A tryptophan on a helix near the C-terminus of the target, a winged helix-turn-helix transcriptional regulator from Haloplanus, offers a broad aromatic surface to a binder. Beside it lies a hydrophobic strip bordered by basic residues. The starting design, a 63-residue minibinder, meets this site with its N-terminal loop and its first and third helices. All structures and binding outcomes here are computational estimates, and none has been measured.

Target sequence: MANLLGRKWHLVILYQLLTEGAMGFGELKGEIDHISSKVLSDSLDRLETEHELVERHIVSKKPVRVEYAVTDRGRDFAPIVDRIHEWGVEHVVRE

Starting design: SGKITEEQYLDVSDEILEAIIEGIARGDDNVEDKIVKILEKKLPDHPEQAKVLIELLREVLNQ

Predicted structure:
């Protein structure tokens, strides 16, 4: 029984990071329509700690600035992510 | 056939991705069967669209 609402965004998050490269939390939230800050934070935590597909980089310390990037393991899933994204573009309601 | 909703897409794409991640980690040889069952369960009204996704994924999983 799958009640983990935060998990439904993992494909979209990976797609953005694979195509756009490393980006900060605010940038990533801006690229994904309708995702809440809590859901994005929870999704990134799971992608990093449970799946090891995403890693967090501290890019400055005053102020603290963090970027998220796909790991080498995450990059191995790029063909799969691309196919699911391609399918979505063709078959999903746009508005 | 009608178009799939964004909510259906998010739900099904995530469950398929999870099945693939777990299947690769365990060395499972039945990942495609799991994808088929997910699609039958989540998109029963869109069998043609489901068939397209199965073929796209088969190309990258089994080559």
């Amino acid at each position: 029984m799958a009640n983990l609402l935060g998990r439904k965004w993992h494909l979209v998050i990976l797609y953005q990071l694979l195509t756009e490269g490393a980006m900060g939390f605010g940038e990533l939230k801006g690229e994904i329509d309708h995702i809440s800050s809590k859901v994005l934070s929870d999704s990134l935590d799971r992608l990093e700690t449970e799946h090891e597909l995403v890693e967090r980089h501290i890019v400055s310390k005053k102020p603290v600035r963090v970027e998220y990037a796909v790991t080498d393991r995450g990059r191995d899933f790029a063909p799969i992510v691309d196919r699911i994204h391609e399918w979505g573009v063709e078959h999903v309601v746009r508005e | 056939s009608g178009k799939i909703t964004e909510e259906q897409y998010l739900d099904v794409s995530d469950e398929i991705l999870e099945a693939i991640i777990e299947g690769i980690a365990r060395g499972d040889d039945n990942v495609e069967d799991k994808i088929v069952k997910i699609l039958e369960k989540k998109l029963p009204d869109h069998p043609e669209q489901a068939k397209v996704l199965i073929e796209l994924l088969r190309e990258v999983l089994n080559q």

Each variant is made from the working design, the best so far, and is compared with it. Mutated residues belong to the binder, and the residues they contact belong to the target.

The first variant has alanine in place of Gln49, which touches Trp87 and His91, and glutamate in place of Val60, which rests on Pro79, Ile80 and Arg83. Predicted binding is improved, and this becomes the working design. Ala49 keeps the backbone hydrogen bond to Trp87, while Glu60 gives up Ile80 and forms a salt bridge with Arg83. The charge pair may help, but neither mutation is tested alone.

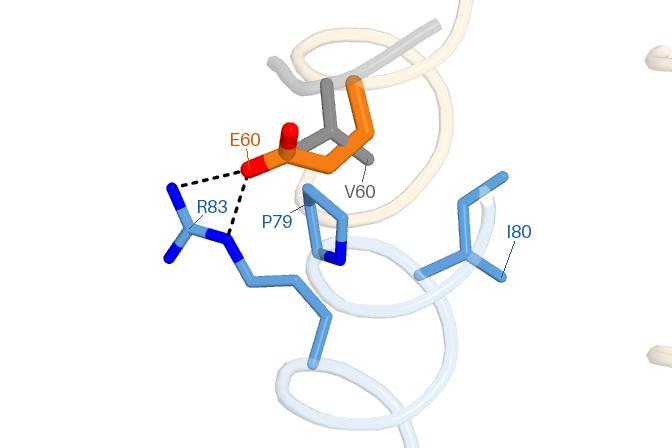
Glutamate in place of Val60 near target Pro79, Ile80 and Arg83, with the old side chain gray, the new one orange and target residues blue. Throughout, dashed lines are the polar contacts of just the one model drawn; a bond that most other predictions lack is treated as absent in the text.

Next come leucine in place of Ile24, which contacts Phe77, and alanine in place of binder Leu53, which spans Ile84 and Trp87. The variant ranks lower. Leu24 still meets Phe77, but Ala53 no longer reaches Ile84, so lost hydrophobic coverage is a plausible cause.

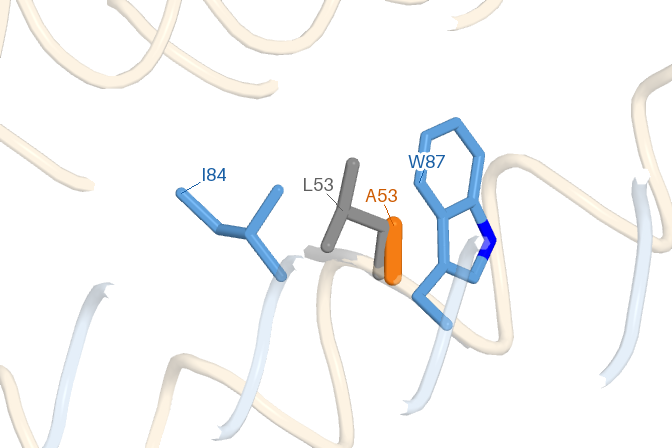
Alanine in place of binder Leu53, with target Ile84 and Trp87.

Binder Ile21 lies against the target's His51, Leu53 and Phe77, while Leu61 only grazes Ile80. With threonine in place of Ile21 and histidine in place of Leu61, predicted binding is greatly reduced. Thr21 retains only Phe77, and His61 has no stable partner. The smaller, polar threonine probably fills this largely nonpolar patch poorly.

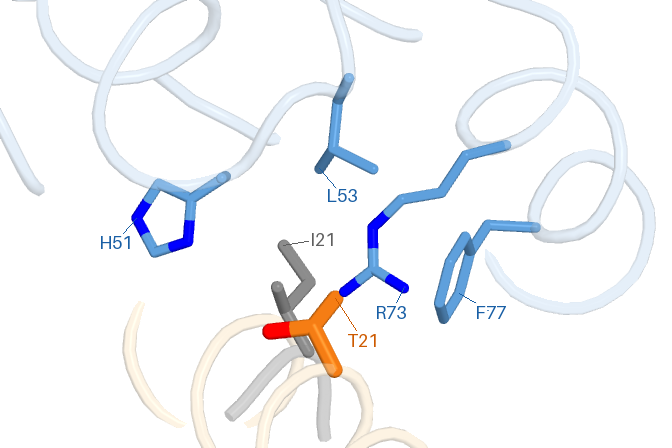
Threonine in place of Ile21, with target His51, Leu53, Arg73 and Phe77.

Phenylalanine in place of binder Val12, a neighbor of Trp87, is paired with aspartate in place of Leu56, which leans on Arg83. By the model, this variant is far less likely to bind. Phe12 still touches Trp87, and Asp56 gains a salt bridge with Arg83. A bulky ring or a carboxylate beside the hydrophobic strip may cost more than that bridge returns.

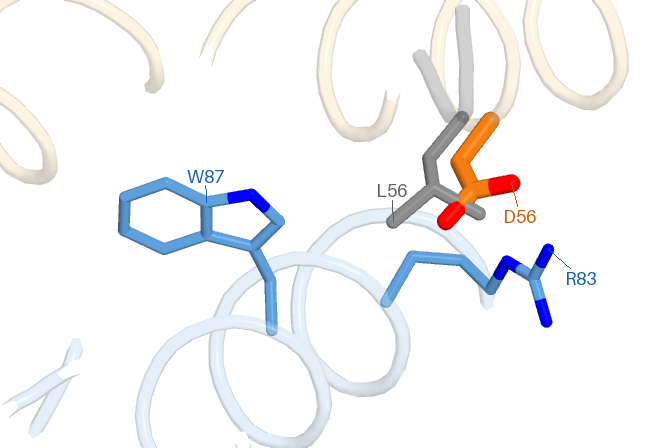
Aspartate in place of Leu56, with target Arg83 and Trp87.

Ser13 touches Leu11, and Glu18 hydrogen-bonds to His10 and His51, close to the like charge of Glu50. Phenylalanine in place of Ser13 with glutamine in place of Glu18 ranks much lower. Phe13 extends to Val81 and Ile84, while Gln18 loses the histidine bonds and lies against Arg7. Crowding at 13 or loss of the acid at 18 could outweigh the added contact.

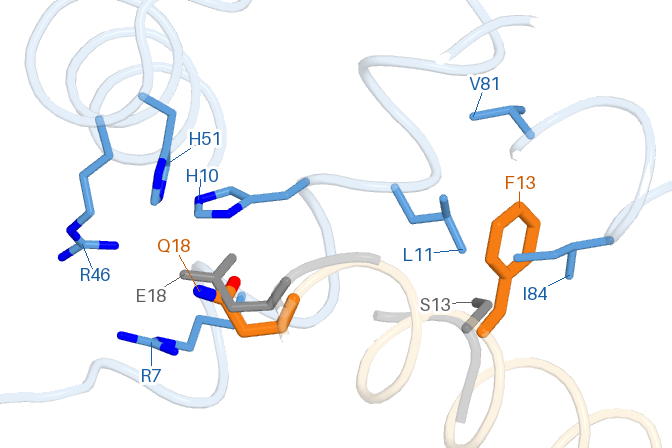
Phenylalanine in place of Ser13 and glutamine in place of Glu18, with target residues including Arg7, His10, Leu11, His51, Val81 and Ile84.

Another variant carries arginine in place of Glu22, which sits near the acidic Glu50, and isoleucine in place of Leu56, which contacts Arg83. It is inferior by the score. Arg22 pairs with Glu50 but also approaches Arg46, apparently trading one repulsion for another. Ile56 stays on Arg83.

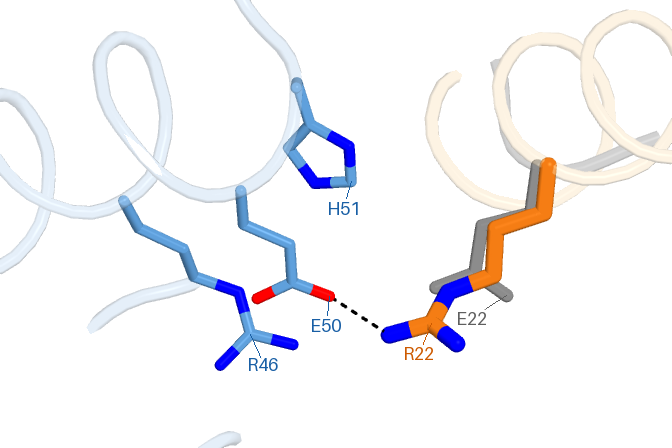
Arginine in place of Glu22, with target Arg46, Glu50 and His51.

In the N-terminal loop, Ile4 contacts Trp87 and Val92 and makes backbone hydrogen bonds with His91 and Val93. Serine in place of Ile4 accompanies valine in place of Ala49, which borders Trp87 and His91. Predicted binding falls sharply. Val49 keeps its partners, but Ser4 has no lasting contact, and binder Lys3 loses much of its hold too. The isoleucine probably anchors the loop.

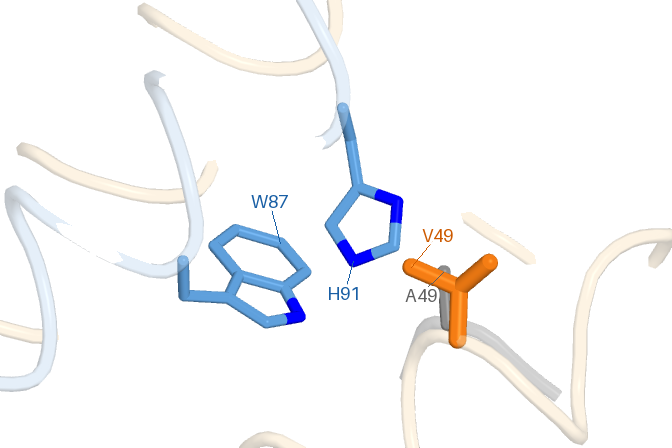
Valine in place of Ala49, with target Trp87 and His91.

Methionine in place of Leu17, which touches His10 and Leu11, comes with glycine in place of Glu59, a salt-bridge partner of Arg83. The variant ranks higher and becomes the working design. Met17 leaves His10, keeps Leu11 and reaches Phe77, Ile80 and Val81, whereas Gly59 makes no steady contact. The long, flexible methionine plausibly fits the hydrophobic strip better, although its effect is not isolated.

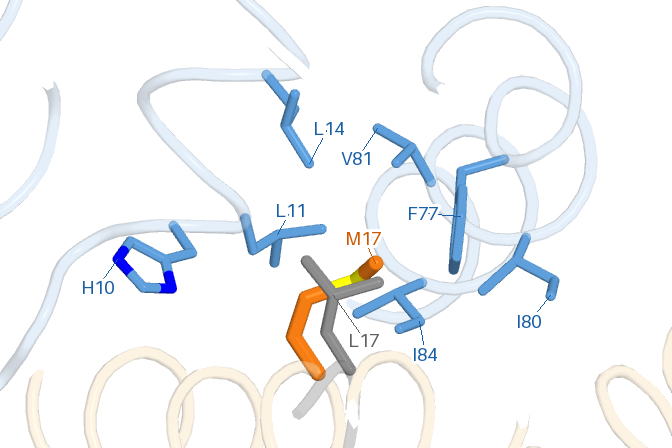
Methionine in place of Leu17, with target His10, Leu11, Leu14, Phe77, Ile80, Val81 and Ile84.

Glu18 now forms a salt bridge with Lys8 and a hydrogen bond with His10, and Glu22 skims His51. With aspartate in place of Glu18 and valine in place of Glu22, predicted binding is essentially unchanged, and the working design stays. Asp18 loses His10 but keeps the bridge, suggesting that charge matters more than length here. Val22 remains peripheral.

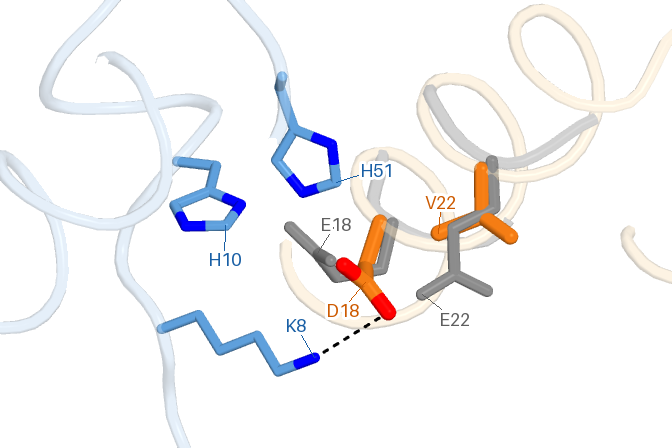
Aspartate in place of Glu18 and valine in place of Glu22, with target Lys8, His10 and His51.

Isoleucine in place of Glu7, which pairs with target Arg7, is combined with phenylalanine in place of Leu57, which rests on Ile84. The model finds this variant less likely to bind. Ile7 cannot keep the salt bridge, though binder Asp11 forms one instead. Phe57 reaches Ile80 as Met17 loses it, so the ring may merely displace a useful contact.

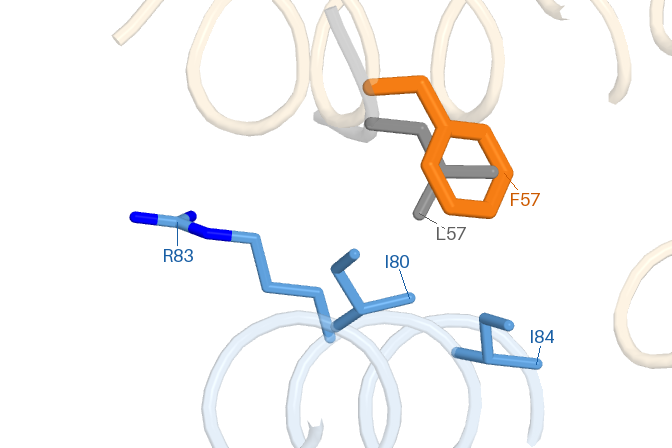
Phenylalanine in place of Leu57, with target Ile80, Arg83 and Ile84.

Tyr9 covers Trp87, Gly88 and Val92, while Ser13 now only brushes Leu11 and Ile84. Tryptophan in place of Tyr9 with asparagine in place of Ser13 ranks lower. Trp9 keeps the tyrosine's partners, and both new residues touch Leu11. The contacts do not explain the decline, though space here may be limited.

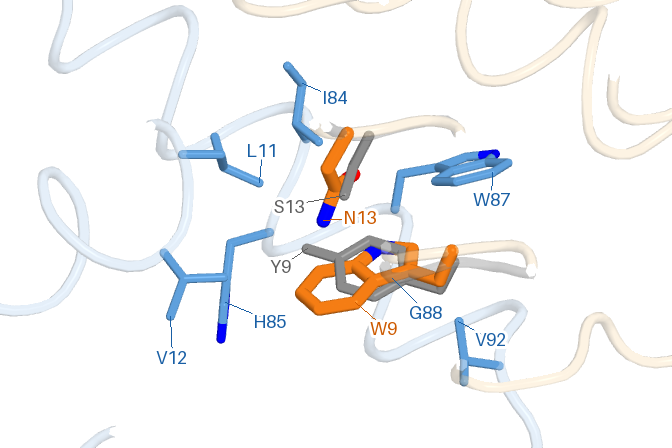
Tryptophan in place of Tyr9 and asparagine in place of Ser13, with target residues including Leu11, Ile84, Trp87, Gly88 and Val92.

A further variant has asparagine in place of Leu10, which lies along Arg7, and phenylalanine in place of Glu18, the partner of Lys8 and His10. It is far inferior by the score. Asn10 makes only glancing contact, and Phe18 meets His10 and His51 but forms no salt bridge. Binder Glu7 and Asp14 also lose Arg7, which suggests a weakened hold on the target's basic loop.

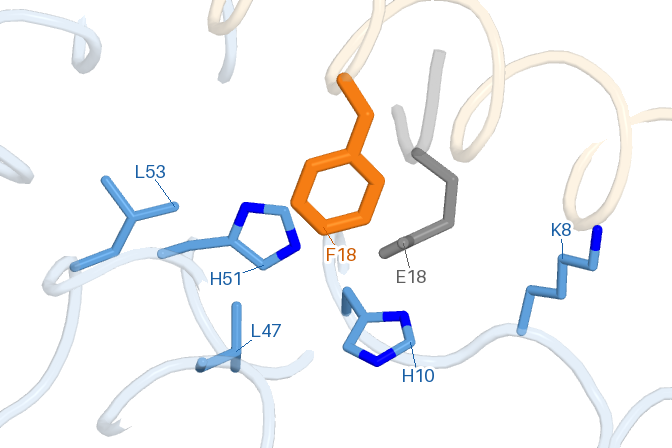
Phenylalanine in place of Glu18, with target Lys8, His10, Leu47, His51 and Leu53.

Ala49 adjoins Trp87 and His91, and Leu56 now touches both Arg83 and Trp87. Isoleucine in place of Ala49 with proline in place of Leu56 ranks about level and is not carried forward. Ile49 adds side-chain contact with Trp87, while Pro56 keeps only Arg83. Gain and loss may cancel, although it is unclear why a helix-disrupting proline is tolerated.

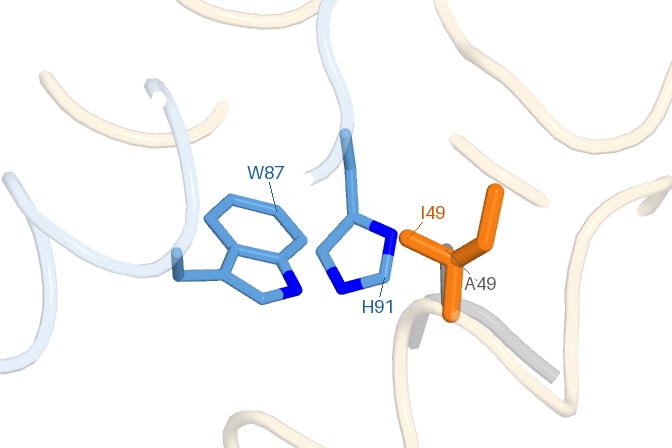
Isoleucine in place of Ala49, with target Trp87 and His91.

Arginine in place of Glu7, the partner of target Arg7, is joined by arginine in place of Tyr9, which lies over Trp87, Gly88 and Val92. Predicted binding is strongly reduced. The binder's new Arg7 finds no stable contact, and Arg9 loses Trp87. Positive charge probably suits neither the basic loop nor the aromatic surface.

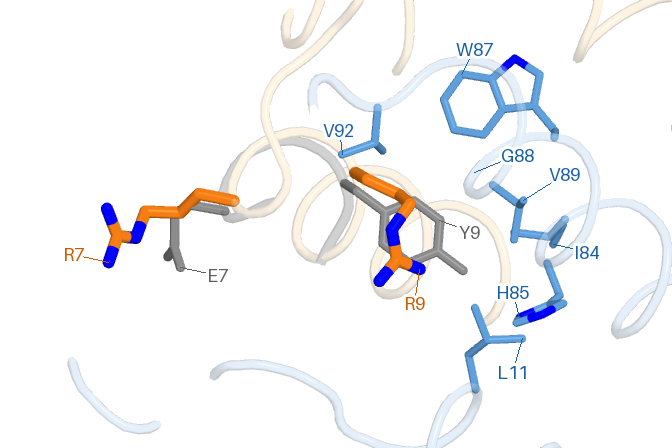
Arginine in place of both Tyr9 and Glu7, with target residues including Ile84, Trp87, Gly88 and Val92.

Asp11 lies at the fringe of Arg7, and Leu57 sits against Ile84. With methionine in place of Asp11 and aspartate in place of Leu57, the variant ranks far lower. The model cannot place this binder reliably, so its contacts are unknown. A charge facing the hydrophobic strip is a reasonable suspect.

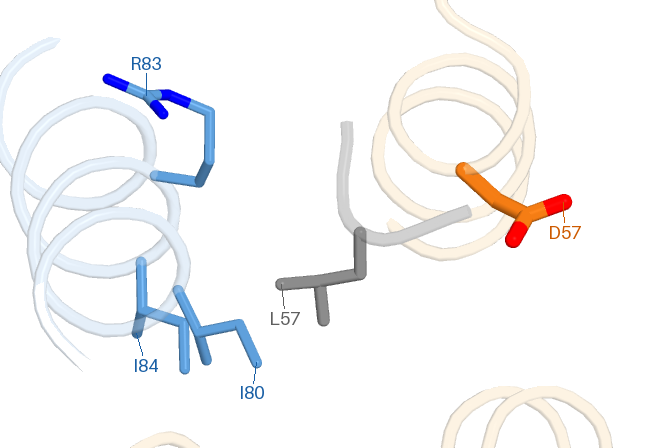
Aspartate in place of Leu57, overlaid on the working design's pose, with target Ile80, Arg83 and Ile84.

Alanine in place of Ile4, which contacts Trp87 and Val92, is tested with valine in place of Ala25, which just reaches Arg73. The result is inferior by the score. Ala4 preserves the backbone bonds to His91 and Val93 but loses its side-chain contacts, and Val25 has no steady partner. As with serine, position 4 appears to miss the larger nonpolar group.

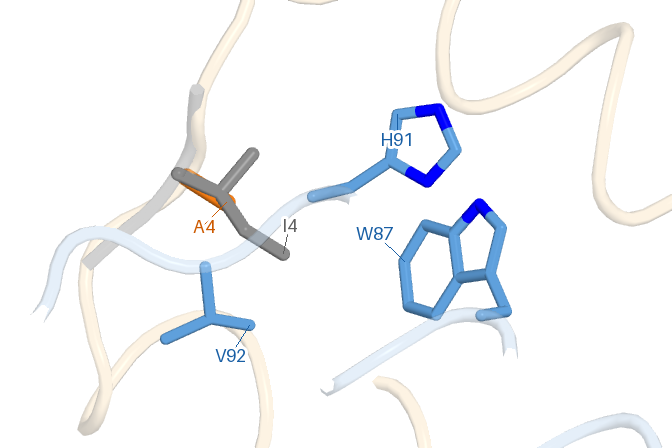
Alanine in place of Ile4, with target Trp87, His91 and Val92.

Valine in place of Tyr9, on Trp87, Gly88 and Val92, is paired with tryptophan in place of Asp11, at the edge of Arg7. By the model, binding becomes much less likely. Trp11 spreads from Leu4 to Arg7, but Val9 falls short of Trp87, and binder Glu7 loses its salt bridge. The new peripheral contact seems a poor exchange.

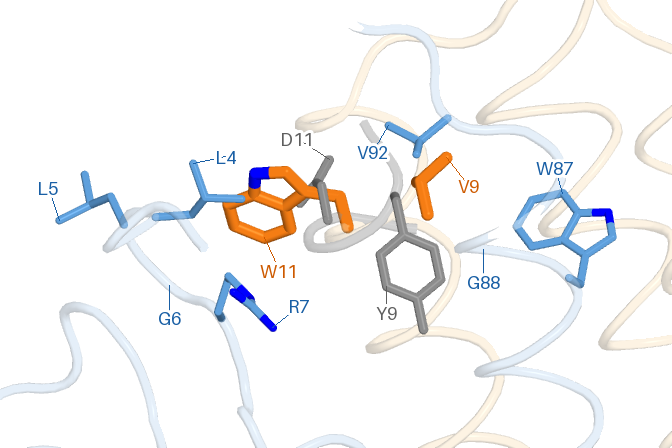
Valine in place of Tyr9 and tryptophan in place of Asp11, with target Leu4, Leu5, Gly6, Arg7, Trp87, Gly88 and Val92.

Glutamate in place of Ala49, beside Trp87 and His91, accompanies valine in place of Glu60, which touches Pro79 and pairs with Arg83. Predicted binding hardly changes, and the working design is retained. Glu49 keeps the backbone bond, and Val60 exchanges the salt bridge for contact with Ile80. That bridge therefore looks dispensable in this setting.

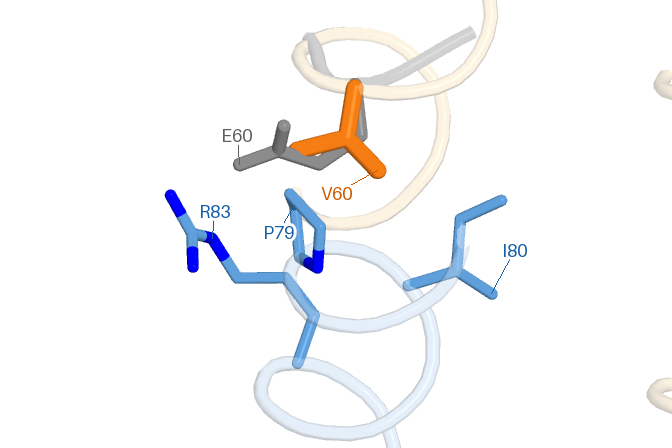
Valine in place of Glu60, with target Pro79, Ile80 and Arg83.

The best design overall carries Met17, Ala49, Gly59 and Glu60. It ranks far higher than the starting design, and its interface is predicted with confidence.

Final design: SGKITEEQYLDVSDEIMEAIIEGIARGDDNVEDKIVKILEKKLPDHPEAAKVLIELLRGELNQ

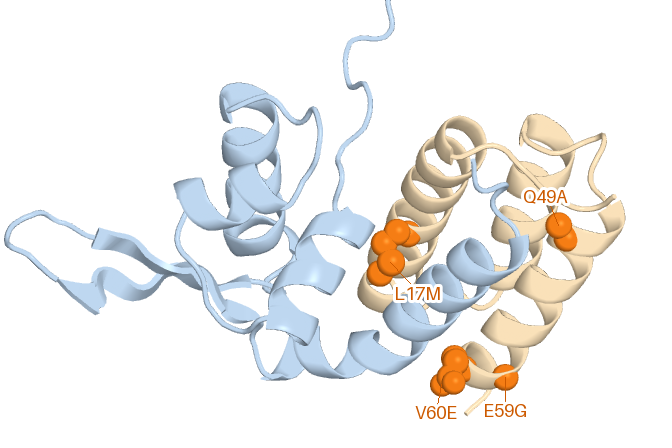
The final complex, with the target pale blue, the binder pale orange and side chains that differ from the start as orange spheres.

Because mutations come in pairs, preferences at single positions remain inferences. The predictions favor a binder that surrounds target Trp87 with nonpolar side chains, notably Ile4, Tyr9 and Leu53, while its N-terminal loop hydrogen-bonds to the backbone of His91 and Val93. Along the target's hydrophobic strip, from Leu11 and Phe77 to Ile84, they favor aliphatic side chains at binder positions 21 and 57, methionine at 17 and a small residue at 13. Opposite target Arg7 and Lys8, they favor acids at binder positions 7 and 18. Position 49 bonds through its backbone and accepts varied side chains, and 60 accepts glutamate or valine. The predictions disfavor shrinking the nonpolar anchors, placing charge at 9, 56 or 57, and adding larger rings at 9, 12, 13 or 57, even where this creates new contacts.